# Substitutions in a minibinder against a DUF4142 domain-containing protein

The starting design was an 86-residue helical minibinder that lay against a largely helical surface of its target, a DUF4142 domain-containing protein from the FCB group. All structures and binding outcomes described here were predicted from modeled complexes, not measured.

Target sequence: MKAVLHALWPVFLLVSVGCGDDNPNDPSDAIVIYFDQIALLDTEENRLFDAIAITRNLAIAGTTAEGLEAYGDLRGRIVDFSQTITSIAAPSEVSATHQRWIRVWQLRLEHVDLSIQAINQGIDADLIIQADTKLNESNVLRAQVQQELEDTFSR

Starting binder sequence: SYNVSPEELKEAFRFLYAFLKAKGVSLLEFLEELVRASDEEFEEIMEKLISEAKEEFGLSEKQVDGLYKVKEVLRYVVEQFRKEQQ

Predicted starting complex, target first:
């Protein structure tokens, strides 16, 4: 899963910038407001995705304490981000897609929790495999979310 | 390349944690900075950190060797991340 799957959003940003009269009671304005809101989260989402890879690499290269410290910090940031995306009001047109986006970050949190558990249980190989399965599943789902949002935006 | 036992490496990471915590920076935040840095910036950041930690904690030569082993570990982390981006 390369950064290309997480690159952005530039089309949404260009269209959203300079939009005129937004009225949340108008359904077409609600979708514009939604895209504006989620576009603001793009940088933090990309940083969190990178942080997962960085933390996995540290856990491999460092000691048990380094892995746990880094995963603990990462976990807190993922919880905060998940709460942020959950708080966004998704118009009915993208409601299912938005729920899948929330699920992406639930899977990434599960990856972190399984990784912490694996470390605490002496680097349990089965738990590492389960953790990586959750991460891979989340990456596939995030690509689906991206495609669905792009398809909606283009309508 | 540094002849550092696992216990000495663990202690060196404790010094790093304490130093970063005093500056309000987590290890992960620090690593995020390192992955964005050029190779030259990585060297400058790590050399400055080791020098300041030595002065602040009064580290022995062996403890400083431990921090240089930490630098090697963090370089590995940065290099693996960059490979994954390609």
């Amino acid at each position: 899963m390369k950064a290309v799957l997480h690159a952005l959003w530039p089309v949404f940003l260009l269209v959203s910038v300079g939009c005129g009269d937004d009225n949340p009671n108008d359904p077409s304005d609600a979708i514009v407001i939604y895209f504006d809101q989620i576009a603001l989260l793009d940088t933090e989402e990309n940083r969190l995705f990178d942080a997962i890879a960085i933390t996995r690499n540290l856990a491999i290269a460092g000691t048990t304490a380094e892995g746990l410290e880094a995963y603990g910090d990462l976990r807190g940031r993922i919880v905060d981000f998940s709460q942020t995306i959950t708080s966004i009001a998704a118009p009915s047109e993208v409601s299912a897609t938005h729920q899948r986006w929330i699920r992406v970050w639930q899977l990434r949190l599960e990856h972190v929790d399984l990784s912490i558990q694996a470390i605490n249980q002496g680097i349990d190989a089965d738990l590492i495999i389960q953790a990586d399965t959750k991460l891979n599943e989340s990456n596939v789902l995030r690509a689906q979310v991206q495609q669905e949002l792009e398809d909606t935006f283009s309508r | 390349s540094y002849n550092v036992s696992p216990e000495e490496l663990k202690e060196a990471f404790r010094f790093l944690y304490a130093f970063l915590k005093a500056k309000g920076v987590s290890l992960l935040e620090f690593l995020e900075e390192l992955v964005r840095a050029s190779d030259e910036e990585f060297e400058e950041i790590m050399e400055k950190l080791i020098s300041e930690a030595k002065e602040e904690f009064g580290l022995s030569e062996k403890q400083v060797d431990g921090l240089y082993k930490v630098k090697e570990v963090l370089r590995y982390v940065v290099e693996q991340f960059r490979k994954e981006q390609q």

Binder helices 2 and 4 covered a nonpolar patch formed by the target's Ala51, Ile54, Leu58 and Ala61, with polar contacts to target Arg47, Asn57, Asp73 and Arg77 around it. Binder helix 1 rested against the target's Glu66 and Glu69. Each step tested one substitution in the reference, meaning the best design up to that point, beginning with the starting design.

## Step 1: E32H

Glu32, in binder helix 2, formed salt bridges with the target's Arg47 and Arg77. With E32H, the predicted complex was much looser than with the reference. The variant could not be placed reliably on the target. Histidine is shorter and mostly neutral, so it probably could not replace a carboxylate between the arginines. Glu32 was retained.

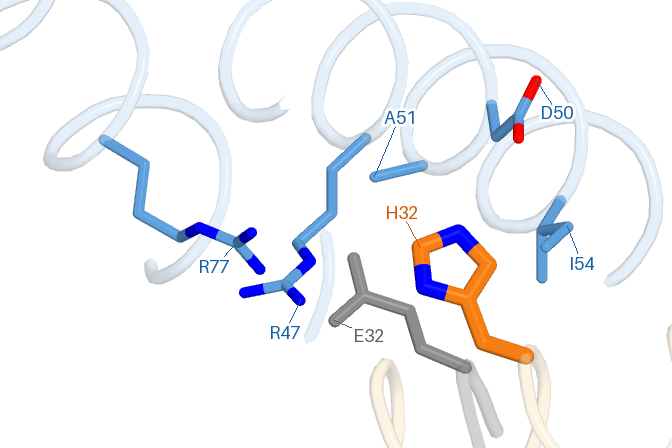
E32H near target Arg47, Ile54 and Arg77, with the old side chain in gray, the new one in orange and target residues in blue. Only one of the repeated predictions is pictured each time, with dashes for its possible hydrogen bonds; the text counts only contacts that most of the models share.

## Step 2: L31F

Leu31, also in binder helix 2, lay against the target's Ile54 and Leu58. The predicted change in binding for L31F was a large decrease, and no dependable pose emerged. Phenylalanine preserved the nonpolar character, but its rigid ring may have been too bulky for this central position. Leu31 stayed.

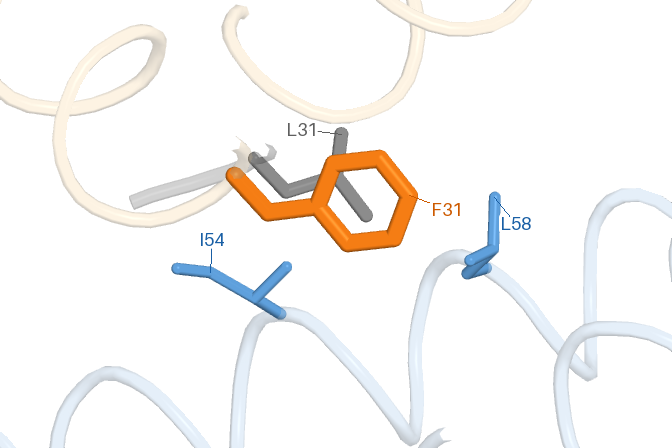
L31F beside target Ile54 and Leu58.

## Step 3: E84D

Glu84, in binder helix 4, was hydrogen-bonded to the target's Asn57. The binder bearing E84D was predicted to engage the target less tightly than the reference did. Its placement was uncertain. Aspartate carries the same charge on a side chain one carbon shorter, which may have left Asn57 out of reach. The substitution was dropped.

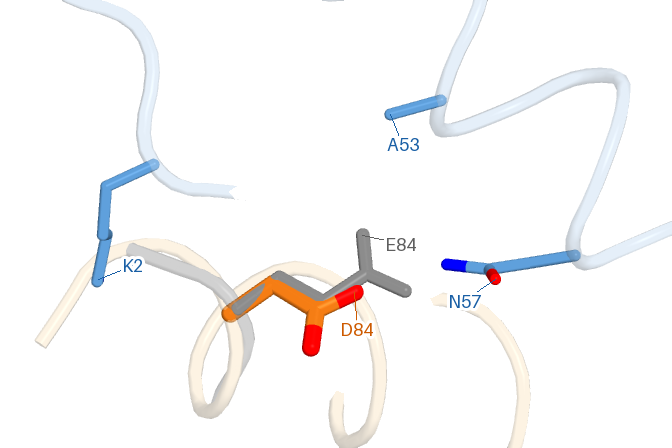
E84D with target Lys2, Ala53 and Asn57.

## Step 4: Q80I

Gln80, one helical turn earlier in the binder, also touched the target's Asn57. Relative to the reference, Q80I greatly weakened the predicted association. The model gave no trustworthy arrangement to inspect, but a branched, nonpolar side chain was plausibly a poor neighbor for the asparagine amide. Gln80 was kept.

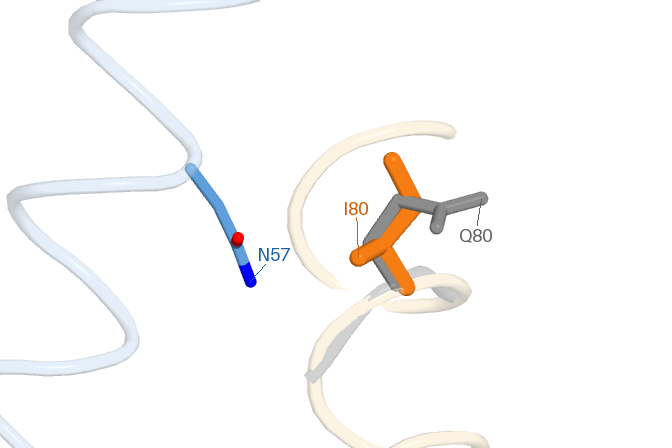
Q80I next to target Asn57.

## Step 5: K10E

Lys10, in binder helix 1, had no consistent contact with the target. The K10E variant was predicted to associate far more readily than the reference. Glu10 rested against Thr63 in a target loop. That modest contact did not fully explain so large a gain; the carboxylate may have suited the polar loop or helped position helix 1. This variant became the reference.

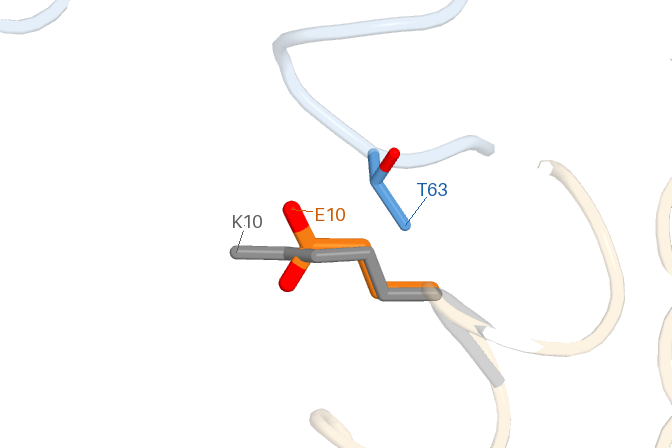
K10E beside target Thr63.

## Step 6: E84Q

The binder's Glu84 still formed its hydrogen bond with target Asn57. Bearing E84Q, the binder was expected to bind more strongly. Gln84 kept that bond. Binder Leu28 gained contact with target Asp73 and binder Gln85 with target Lys2, while binder Leu27 lost a contact with target Glu66.

Glutamine has the reach of glutamate, and its neutral amide can both donate and accept hydrogen bonds. Together with E84D, this suggested that the position needed length rather than charge. E84Q was carried forward.

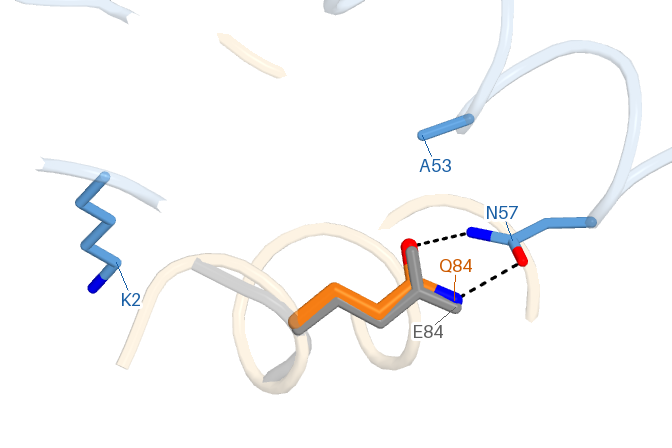
E84Q with target Lys2, Ala53 and Asn57.

## Step 7: Y17I

Tyr17, in binder helix 1, lay against the target's Glu66 and Glu69. The modeled complex with Y17I was likely tighter than with the reference. Ile17 touched the same glutamates. Binder Leu27 regained target Glu66, although binder Glu10 moved close to that like charge and Leu28 lost target Asp73. The smaller side chain may have let the helices settle more closely on this edge of the site. Y17I joined the reference.

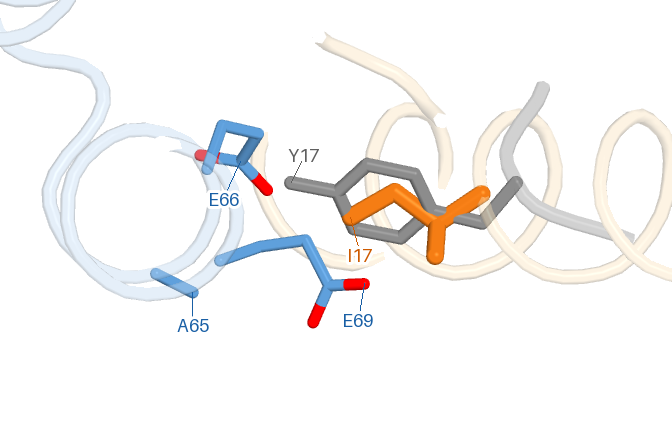
Y17I near target Ala65, Glu66 and Glu69.

## Step 8: L74F

The binder's Leu74, in helix 4, only grazed the target's Leu58. For L74F, the predicted change in binding was an increase. Phe74 made full contact with Leu58, and the binder's Glu10, Arg14 and Leu27 picked up target Thr63, Ala65 and Glu69, respectively. The ring probably filled space that leucine had left open, whereas position 31 had already been in close contact. L74F was adopted.

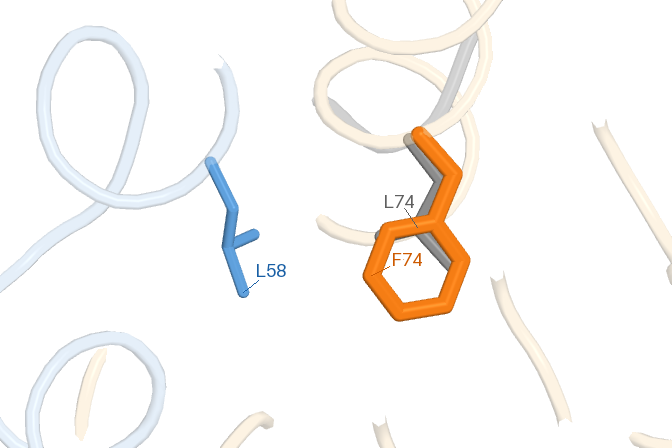
L74F beside target Leu58.

## Step 9: F13Y

Phe13, in binder helix 1, leaned on the target's Glu66. The F13Y binder was computed to engage the target less tightly than the reference did. Tyr13 kept Glu66 and reached target Thr63, but binder Glu10 lost that threonine, and binder Leu27 met target Leu58. The added hydroxyl may have crowded Glu10 away from the loop. Phe13 remained.

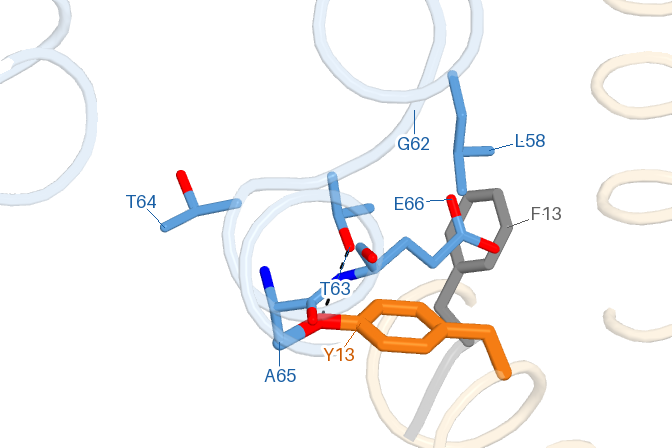
F13Y with target Leu58 and the stretch from Gly62 to Glu66.

## Step 10: F81H

Phe81, in binder helix 4, covered the target's Asp50, Ala53 and Ile54. Relative to the reference, F81H did not appreciably alter the predicted association. His81 kept Asp50 and Ile54 but not Ala53. Binder Glu10 gained a hydrogen bond to target Thr64, and binder Gln80 renewed a lapsed contact with target Asn57. This partly polar spot apparently accepted either ring. The reference kept Phe81.

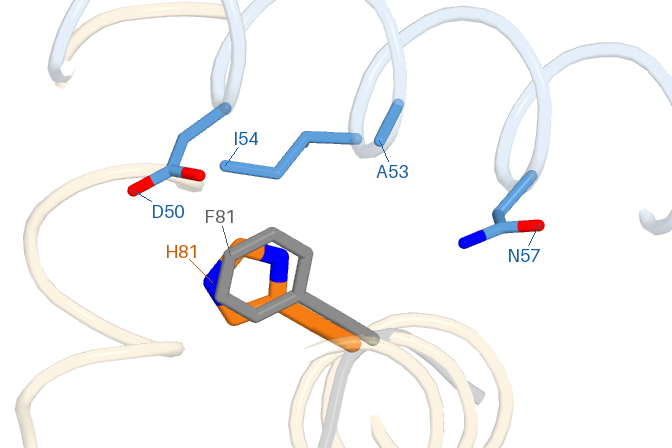
F81H with target Asp50, Ala53, Ile54 and Asn57.

## Step 11: V77I

The binder's Val77, in helix 4, sat against the target's Asn57 and Leu58. The V77I variant was predicted to associate less readily than the reference. Ile77 touched the same residues, and binder helix 2 gained contacts with target Ile54 and Leu58. However, binder Leu9 and Glu10 lost target Thr63, and Glu10 also lost Ala65. The extra carbon may have tilted helix 1 away from the loop. Val77 was retained.

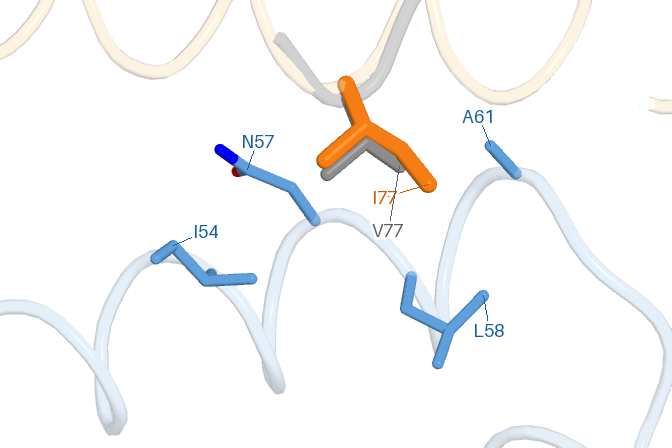
V77I among target Ile54, Asn57, Leu58 and Ala61.

## Step 12: E10G

In the reference, binder Glu10 touched the target's Thr63 and Ala65. Bearing E10G, the binder was expected to bind less strongly. Gly10 made no lasting contact, and the binder's Arg14, Ile17 and Leu27 lost target Ala65, Glu66 and Glu69, respectively. Binder Leu27 gained target Leu58, and Gln80 gained Asn57. Removing the side chain probably loosened this whole edge, and glycine also tends to destabilize helices. E10G was discarded.

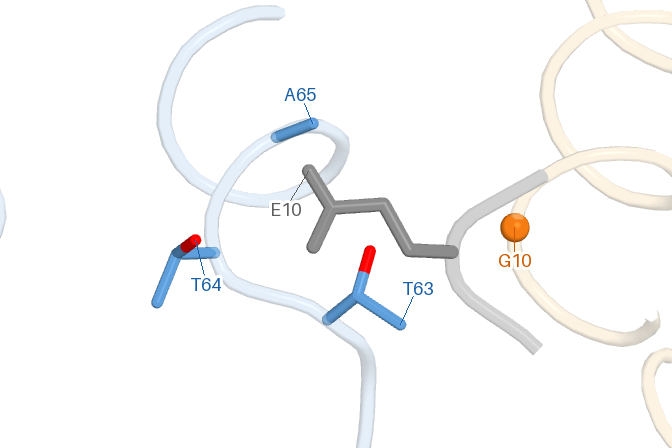
E10G near target Thr63, Thr64 and Ala65.

## Step 13: E10I

E10I replaced the same binder glutamate, which lay against target Thr63 and Ala65, with a branched nonpolar residue. The predicted complex was looser than with the reference. Ile10 touched only Thr63. The binder's Arg14, Leu27 and Phe74 lost target Ala65, Glu69 and Leu58, respectively, though Gln80 gained Asn57.

Touching Thr63 was evidently not sufficient. Since glutamate outperformed lysine, glycine and isoleucine, its combination of reach and an acidic tip probably mattered, although the contacts did not show why. Glu10 stayed.

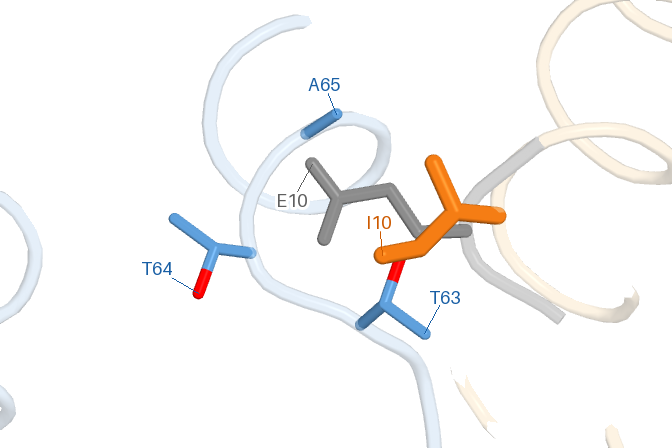
E10I near target Thr63, Thr64 and Ala65.

## Step 14: L27E

Leu27, in binder helix 2, now lay against the target's Glu66 and Glu69. The computed change in binding for L27E was a large decrease. Glu27 sat close to the like-charged Glu66. Binder Glu10 and Arg14 lost target Ala65, and Ile17 lost Glu66. Leucine could rest on the carbon portions of the target's glutamates, whereas a carboxylate was probably repelled by them. Leu27 was kept.

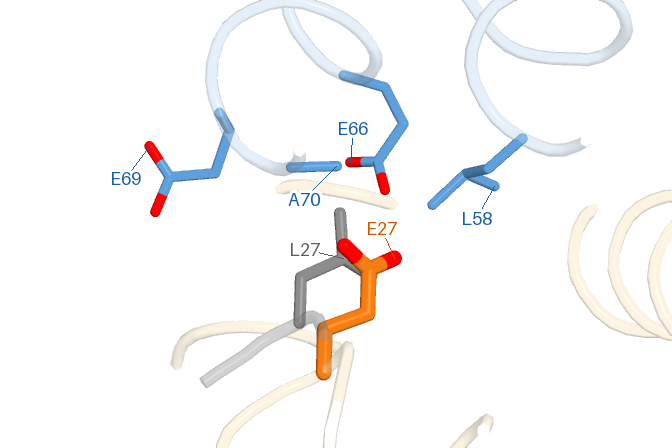
L27E with target Leu58, Glu66, Glu69 and Ala70.

## Step 15: E29Q

Glu29, in binder helix 2, had no regular partner on the target. The E29Q binder was predicted to engage the target about as tightly as the reference did. Gln29 likewise stayed clear of it, so the charge here probably mattered little. The reference was unchanged.

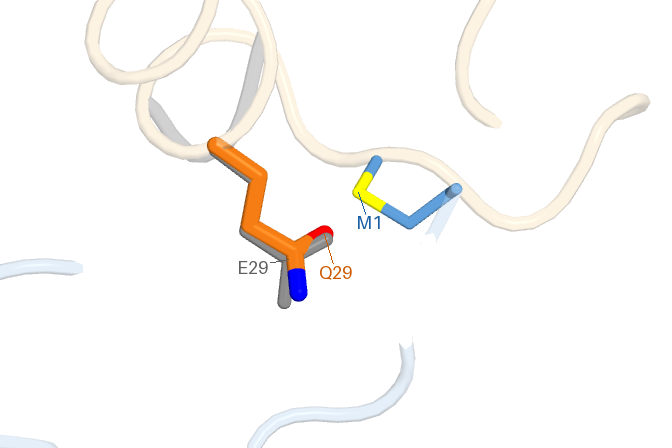
E29Q shown with target Met1.

## Final design

The best design was K10E+Y17I+L74F+E84Q, which was predicted to bind far more strongly than the starting design, with a confidently modeled interface.

Final binder sequence: SYNVSPEELEEAFRFLIAFLKAKGVSLLEFLEELVRASDEEFEEIMEKLISEAKEEFGLSEKQVDGLYKVKEVFRYVVEQFRKQQQ

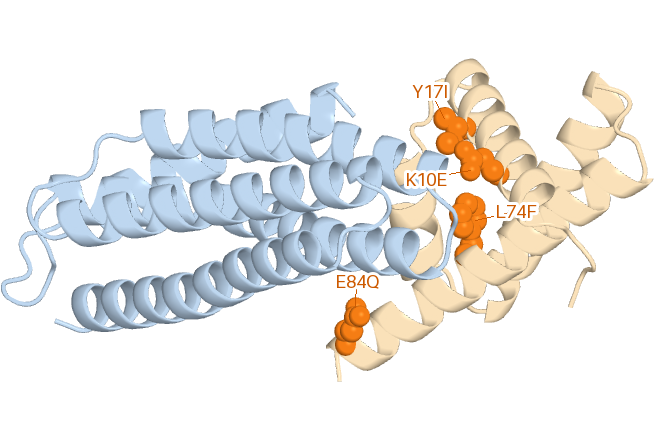
The whole final complex, with the target in pale blue, the binder in pale orange and the side chains that differ from the start as orange spheres.

## What the predictions favored

At the center, the predictions favored closely sized nonpolar side chains over the target's Ile54 and Leu58: leucine at binder position 31, valine at 77 and phenylalanine at 74. Added bulk helped where contact had been marginal, at 74, and hurt where it was already established, at 31 and 77. Binder Leu28, Val35, Val73 and Tyr76 also covered the nonpolar patch but were not varied. Position 81 accepted phenylalanine or histidine.

Around that patch, the models favored glutamate at binder position 32, facing target Arg47 and Arg77, and glutamines at 80 and 84, near target Asn57. Histidine at 32, isoleucine at 80 and the shorter aspartate at 84 all weakened predicted binding.

Along the target's Thr63 loop and the acidic Glu66 and Glu69, the preferred binder residues were Glu10 and the nonpolar Phe13, Ile17 and Leu27. Binder Lys21 paired with target Glu69 and Ser26 with target Asp73, though neither was varied. On this side, the predictions argued against a negative charge at 27, an added hydroxyl at 13, and changes that drew helix 1 away from the loop, even when they added contacts elsewhere.